# Nanobody variants against a Burkholderia DUF7716 protein

The surface this nanobody covered, on a DUF7716 domain-containing protein from Burkholderia, was mainly a loop and the face of a neighboring helix. Both offered hydrophobic side chains, with a few acidic ones among them.

Target sequence: MLSTPATTASLKHILEHPGDFSGWLSLPPMPWTLDTDGAFIEDPDDPEADTPPTTAPHPDWRVTLNSTTIEDIVINAHDQVDEPSIAQLFDAFVYYVENDEFILL

Starting nanobody: QVQLVESGGGLVQPGGSLRLSCAASGFTFGGNSMIWVRQAPGKGPEWIAYIYRIGLENRDDSTKGRFTISRDNAKNTLYLQMTSLKPEDTALYYCARVDLEEGEIDYRGPGTQVTVSS

The predicted pose of the binder on its target:
Amino acid sequence: MLSTPATTASLKHILEHPGDFSGWLSLPPMPWTLDTDGAFIEDPDDPEADTPPTTAPHPDWRVTLNSTTIEDIVINAHDQVDEPSIAQLFDAFVYYVENDEFILL
Amino acid sequence: QVQLVESGGGLVQPGGSLRLSCAASGFTFGGNSMIWVRQAPGKGPEWIAYIYRIGLENRDDSTKGRFTISRDNAKNTLYLQMTSLKPEDTALYYCARVDLEEGEIDYRGPGTQVTVSS
Repeated sequence: MLSTPATTASLKHILEHPGDFSGWLSLPPMPWTLDTDGAFIEDPDDPEADTPPTTAPHPDWRVTLNSTTIEDIVINAHDQVDEPSIAQLFDAFVYYVENDEFILL
Repeated sequence: QVQLVESGGGLVQPGGSLRLSCAASGFTFGGNSMIWVRQAPGKGPEWIAYIYRIGLENRDDSTKGRFTISRDNAKNTLYLQMTSLKPEDTALYYCARVDLEEGEIDYRGPGTQVTVSS
């Protein structure tokens, strides 16, 4: 059984296409911007695990949020405003990472 | 015209404290993420503190403990509170605005020198 390579994308791309990813997003140390590249990490033996994976593509990176949580963040933003800007989606992401809550837009 | 002007640096004894200020003009200060960077002689720039546009004022990261970033949007001013200063903190400290989409510093100030020496 072969492990799946990590999927890498910018935060901008992730927030614009939140349904295209699975696993847990790992990011380099803060600060983050829309140009920051992240990697989704999945345990191929237990993709539904509630515990974030301990393996990151770089020793300095941190595991942040599961892909389903990121999708929920984007959906919540769209529930609050008709056309949230990419900056508002970024704000919602950072706020959730820091507070475990959806931002009020 | 965007301007960032730092102040509050100087010579301080080890164990001392300083508060740096960064006065901003020429842009909507409260709509922008801001950072403090330091550069010691012969070393590359080091990001030391970041504050997001959404009012997250203190970021817990691997370098926290002695330095605290804050902002006063009403005064268009960014702050860095430094405590327990050590000789290795000697550097030029500057504030900068971060372009959220490009992921780069798009404007920086000239900096204020901090020298920690006995």

Numbering runs sequentially along each chain and follows no antibody scheme. The nanobody's framework residue W47 rested on P31 in the target loop, CDR2 reached from that loop to the helix around F90 and V94, and CDR3 lay against target L34. Every structure and outcome here reflects a model's prediction, and none was measured in a lab. Each mutant was compared with its parent, the best design up to that point.

## 1. R53H

In CDR2, R53 lay against target D91 and formed a salt bridge with it. Histidine here was predicted to weaken binding. The mutant could not be placed reliably, but a shorter, mostly neutral side chain would probably lose the ion pair.

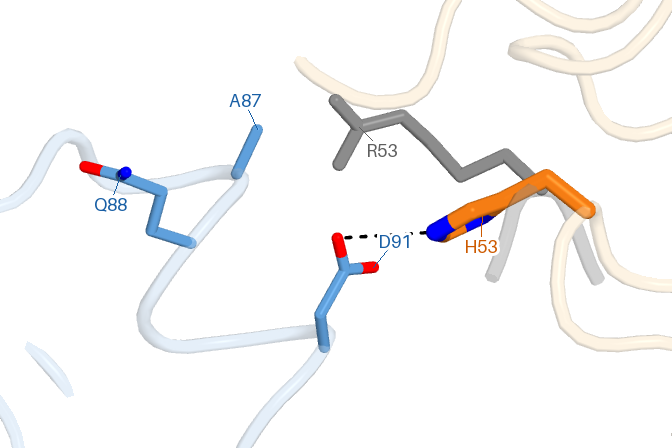
R53H beside target A87, Q88 and D91, with the old side chain gray, the new one orange and target residues blue. Dashes in these pictures mark polar contacts in a single prediction; a bond that most other predictions lack is treated as absent in the text.

## 2. E101A+G103N

Both edits fell in CDR3, where E101 leaned on target L34 and G103 grazed T33 and D35. Predicted affinity was lower, and the binding geometry was uncertain. Lost packing at 101 or lost glycine flexibility at 103 could have been responsible.

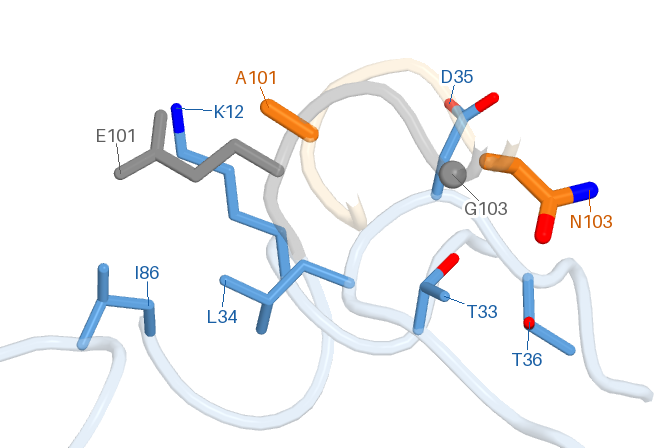
E101A+G103N laid onto the parent's pose, near target K12, T33, L34 and D35.

## 3. L100V

L100 in CDR3 sat among target T33, L34, A87 and F90, with a main-chain hydrogen bond to L34. Valine was computed to be unfavorable. No dependable arrangement emerged, though a side chain one carbon smaller may have been too short to span loop and helix.

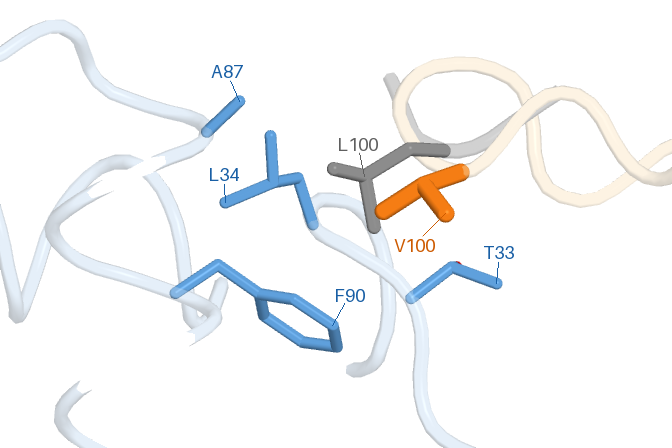
L100V among target T33, L34, A87 and F90.

## 4. Y52T+E101R

Y52 in CDR2 contacted target M30, F90 and V94 and hydrogen-bonded to the W32 backbone, while E101 touched target L34. The pair was predicted to destabilize the complex, and the new contacts were unresolved. Threonine probably lacked the reach of tyrosine, although the charge reversal at 101 may also have cost something.

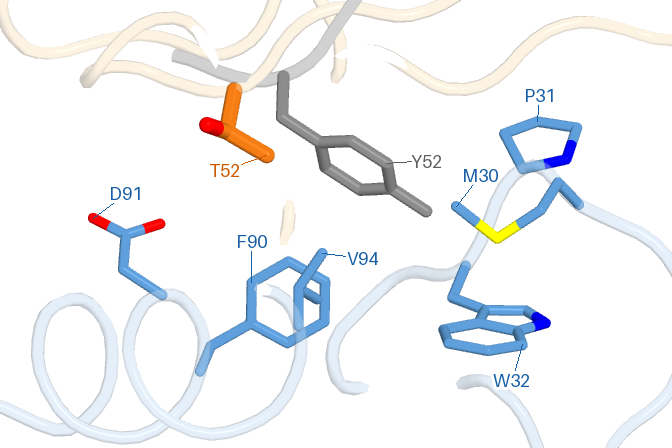
Y52T with target M30, W32, F90 and V94.

## 5. Y52I+I54K

Here Y52, lying between the target's loop and helix, was changed along with I54, which met target D91, Y95 and I103. The predicted effect was negative, so the starting design remained the parent. Without a trustworthy structure, removal of the aromatic ring and placement of a charge on a partly hydrophobic patch were both plausible causes.

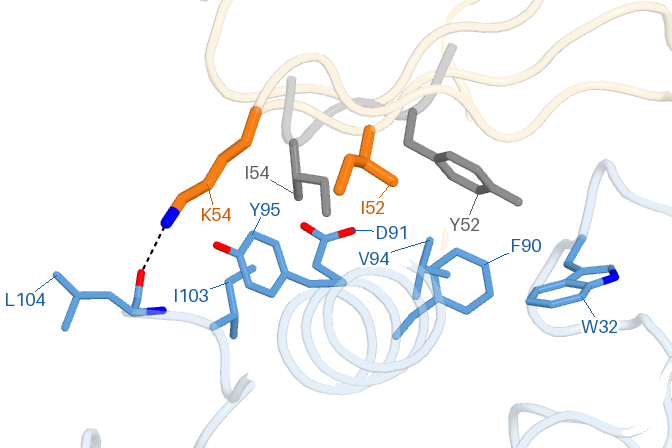
Y52I+I54K near target W32, F90, D91, V94, Y95 and I103.

## 6. E102R

E102 in CDR3 made only glancing contact with target D35. Arginine was predicted to strengthen binding, and this mutant became the parent. R102 touched D35 just as lightly, so packing did not explain the gain. More likely, exchanging a negative charge for a positive one relieved repulsion near the aspartate, on a target that is acidic overall.

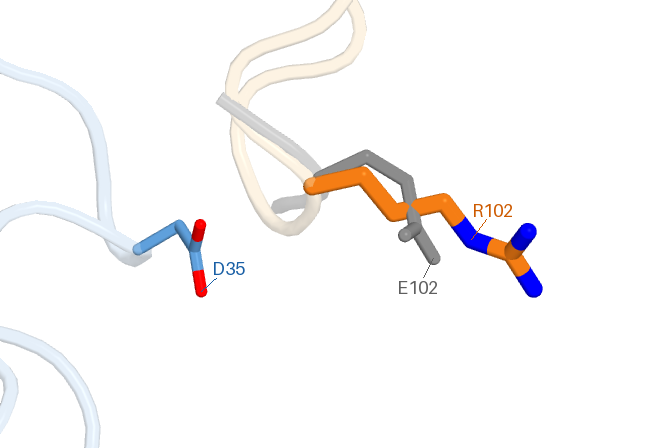
E102R beside target D35.

## 7. Y52F

This edit removed only the hydroxyl of Y52, the residue that hydrogen-bonded to the target's W32 backbone and rested on M30, F90 and V94. Predicted affinity was much lower, and the nanobody's position became uncertain. Since the ring was retained, the hydrogen bond was probably the important loss. A backbone group covered by an interface is costly to leave without a partner.

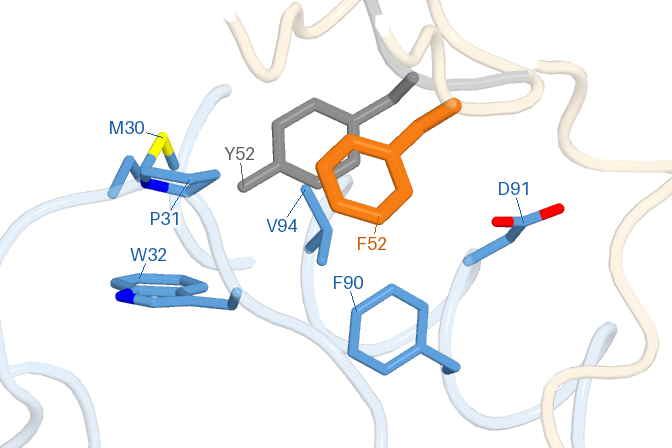
Y52F with target M30, P31, W32, F90 and V94.

## 8. L100Y

Tyrosine replaced the CDR3 leucine that lay between target T33, L34, A87 and F90. It was computed to be strongly unfavorable, with no reliable placement. Taken with valine, this suggested a site of limited size that a large, polar-tipped ring would overfill.

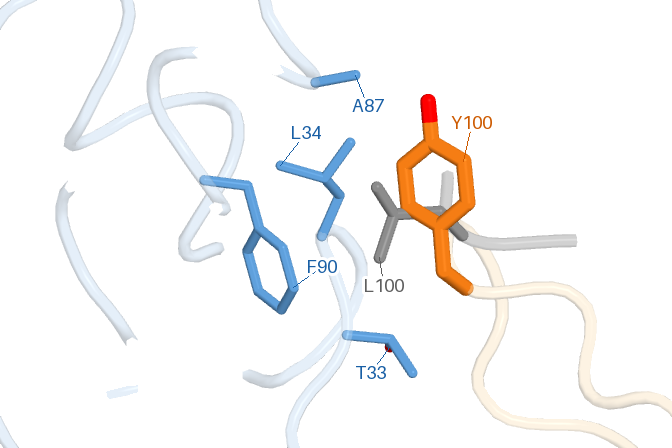
L100Y among target T33, L34, A87 and F90.

## 9. L56R+N58F

In CDR2, L56 lay on target V94 and E98, and N58 on target M30. Together the edits were predicted to destabilize the complex greatly. The model left their contacts in doubt. Arginine may have sacrificed hydrophobic packing despite the nearby glutamate, or phenylalanine may have crowded the loop.

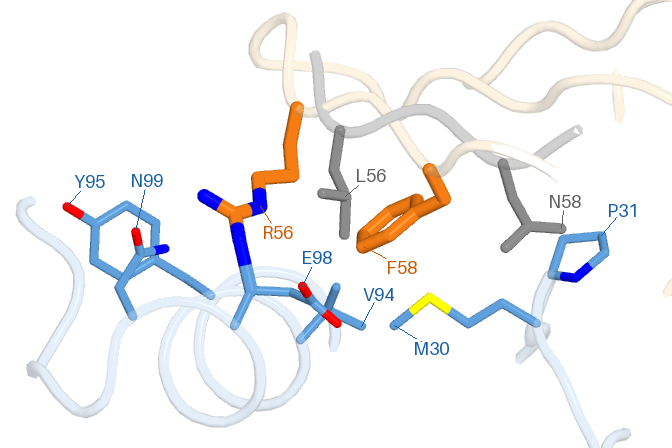
L56R+N58F near target M30, P31, V94 and E98.

## 10. L56D+E101S

This mutant altered L56, against target V94 and E98, and E101, against target L34. The predicted effect was large and negative, and no clear binding mode came out. Aspartate would plausibly be repelled by E98 and pack poorly on V94, but its share could not be separated from that of the serine.

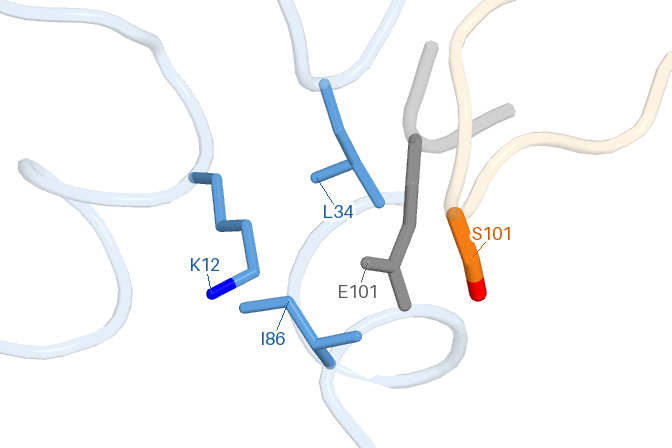
E101S with target K12, L34 and I86.

## 11. Y50N

Y50 in CDR2 rested against target P31. Asparagine was predicted to weaken binding, although it still touched the proline. Aromatic rings pair well with proline rings, and a small amide probably offered a poorer surface for the same contact.

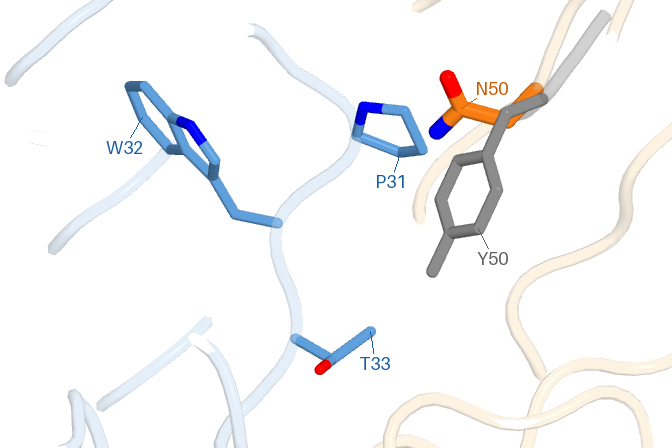
Y50N beside target P31, W32 and T33.

## 12. N58A

N58, in contact with target M30, was now edited alone. Predicted affinity was higher, and N58A joined E102R in the parent. Alanine kept the M30 contact. A methyl group probably suited this nonpolar stretch better than an amide, which has to shed water to pack.

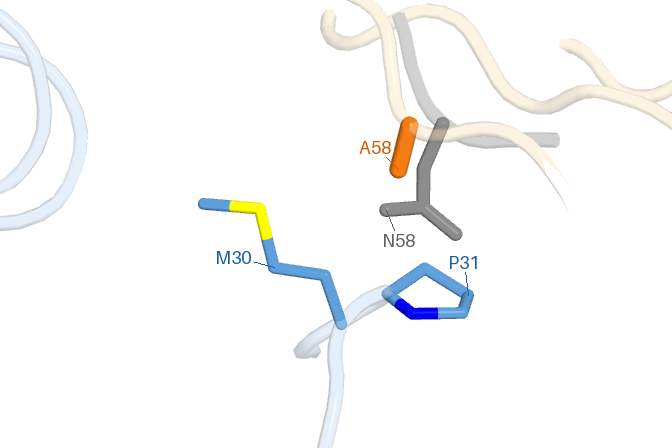
N58A beside target M30 and P31.

## 13. S33D+L100I

The nanobody's S33, in CDR1, had no consistent contact with the target, whereas L100 touched target T33, L34, A87 and F90. The pair was predicted to stabilize the complex greatly, and both edits were carried forward.

I100 kept the main-chain hydrogen bond to L34 and the packing on L34, A87 and F90, though not on T33. Nanobody D33 only brushed target F90. Elsewhere, Y52 gained a contact with target P31, and L56 one with target M30. CDR2 may therefore have settled more closely on the loop, but neither edit was tested alone, so the credit belongs to the pair.

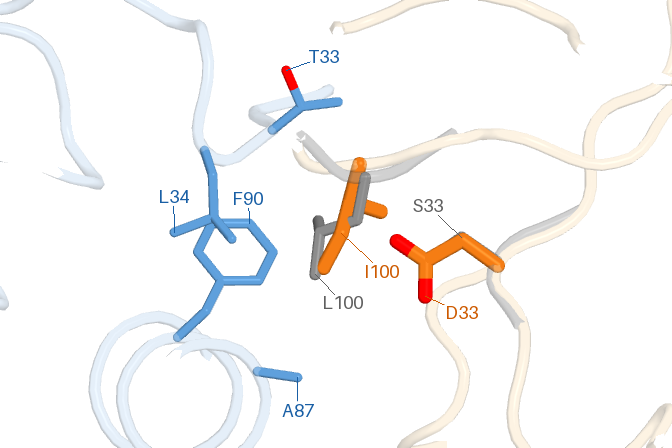
S33D+L100I with target T33, L34, A87 and F90.

## 14. I100L+G103N

I100, seated on target L34, A87 and F90, went back to leucine, and G103, at the fringe of target T33 and D35, became asparagine. Binding was predicted to weaken sharply, and the geometry was unresolved. Isoleucine may have fitted better than leucine, but G103N also appeared in the unfavorable second mutant and could account for the loss.

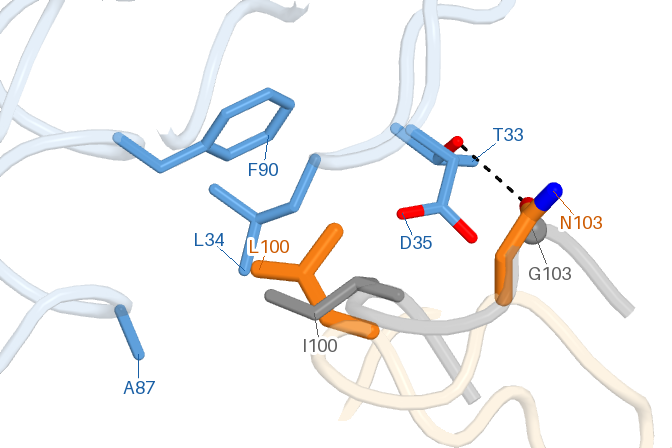
I100L+G103N near target T33, L34, D35, A87 and F90.

## 15. R53N+R102Y

Two arginines were replaced: R53, paired with target D91, and R102, lightly touching target D35. This was computed to be highly unfavorable. N53 made a hydrogen bond to D91 in place of the salt bridge, Y102 stayed at the edge of D35, and E101 lost its packing on target L34. Removing two positive charges from beside acidic residues was the likely cause, in unknown proportions.

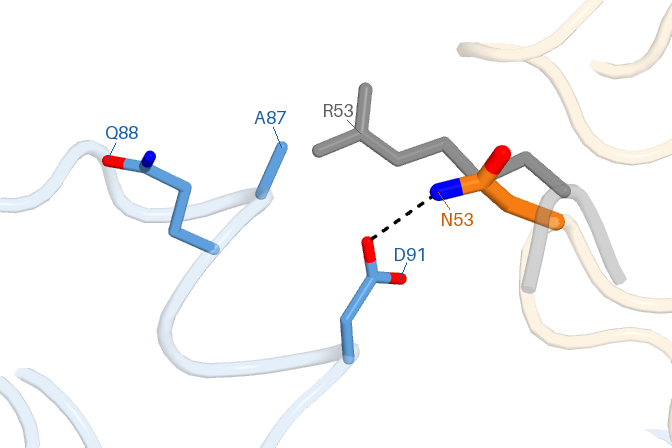
R53N with target A87, Q88 and D91.

## 16. V98L

V98 in CDR3 only just reached target T33. With leucine, predicted affinity was far lower. L98 did pack against T33, but Y52 and A58 both lost contact with target P31, and L56 shifted from target M30 to V94. The extra bulk seemed to buy one local contact at the price of CDR2's fit on the loop.

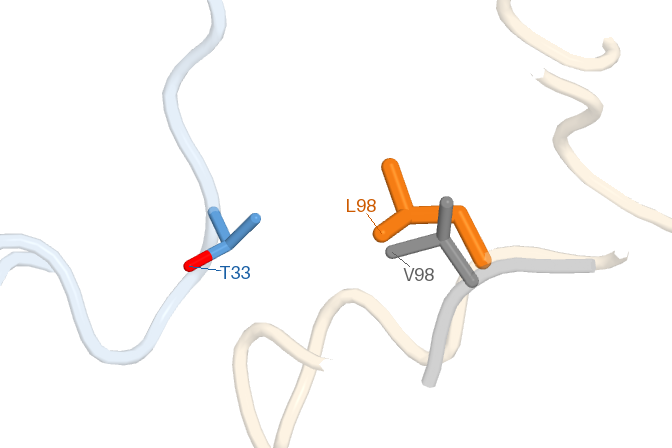
V98L beside target T33.

## 17. E101A

In this parent, E101 formed a salt bridge with target K12 as well as leaning on L34. The predicted effect of alanine was negative. A101 merely skimmed target L34 and D35, while I100 picked up a contact with T33. That apparently did not make up for the lost ion pair and packing.

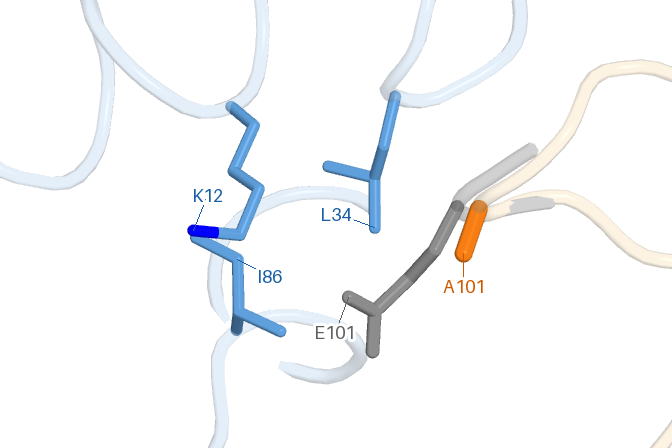
E101A with target K12, L34 and I86.

## 18. Y50Q

Glutamine replaced Y50, whose ring lay on target P31. The edit was predicted to destabilize the complex severely, and the mutant could not be positioned with confidence. As with asparagine, a polar amide was probably a poor substitute for an aromatic face against proline.

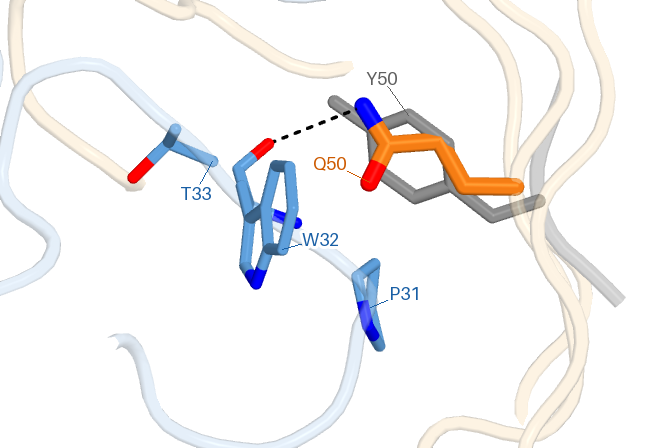
Y50Q beside target P31, W32 and T33.

## The best design and what the target wants

The best design was mutant 13, carrying S33D+N58A+L100I+E102R relative to the start. Its predicted affinity was far higher than that of the starting nanobody, and its interface was modelled with confidence.

Final sequence: QVQLVESGGGLVQPGGSLRLSCAASGFTFGGNDMIWVRQAPGKGPEWIAYIYRIGLEARDDSTKGRFTISRDNAKNTLYLQMTSLKPEDTALYYCARVDIERGEIDYRGPGTQVTVSS

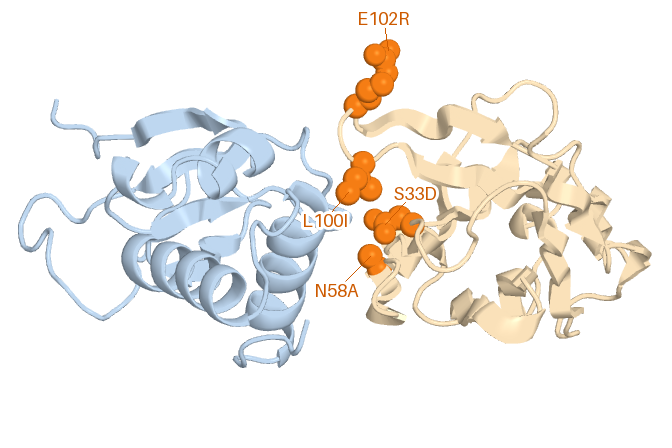
The whole final complex, with the target pale blue, the nanobody pale orange and side chains that differ from the start as orange spheres.

The predictions favored a binder that holds the target's loop and helix together. Tyrosine at 52 did this, with its ring against target M30, P31, F90 and V94 and its hydroxyl available to the W32 backbone. So did a medium-sized aliphatic residue at 100, set against target L34, A87 and F90, best of all as isoleucine accompanied by nanobody D33. Around target M30 and P31, the preference was for an aromatic ring at 50 and a small nonpolar residue at 58. W47, I54 and L56 completed the hydrophobic surface, although W47 was never varied and the other two were never varied alone.

The favored charges matched their local partners: arginine at 53 for target D91, arginine at 102 near target D35, and glutamate at 101 for target K12, even though the target is acidic overall.

The predictions argued against removing the hydroxyl at 52, putting an amide at 50, enlarging nanobody V98, using valine or tyrosine at 100, or breaking either salt bridge. Charges at 54 or 56 and asparagine in place of G103 also looked best avoided, though that evidence came only from paired edits.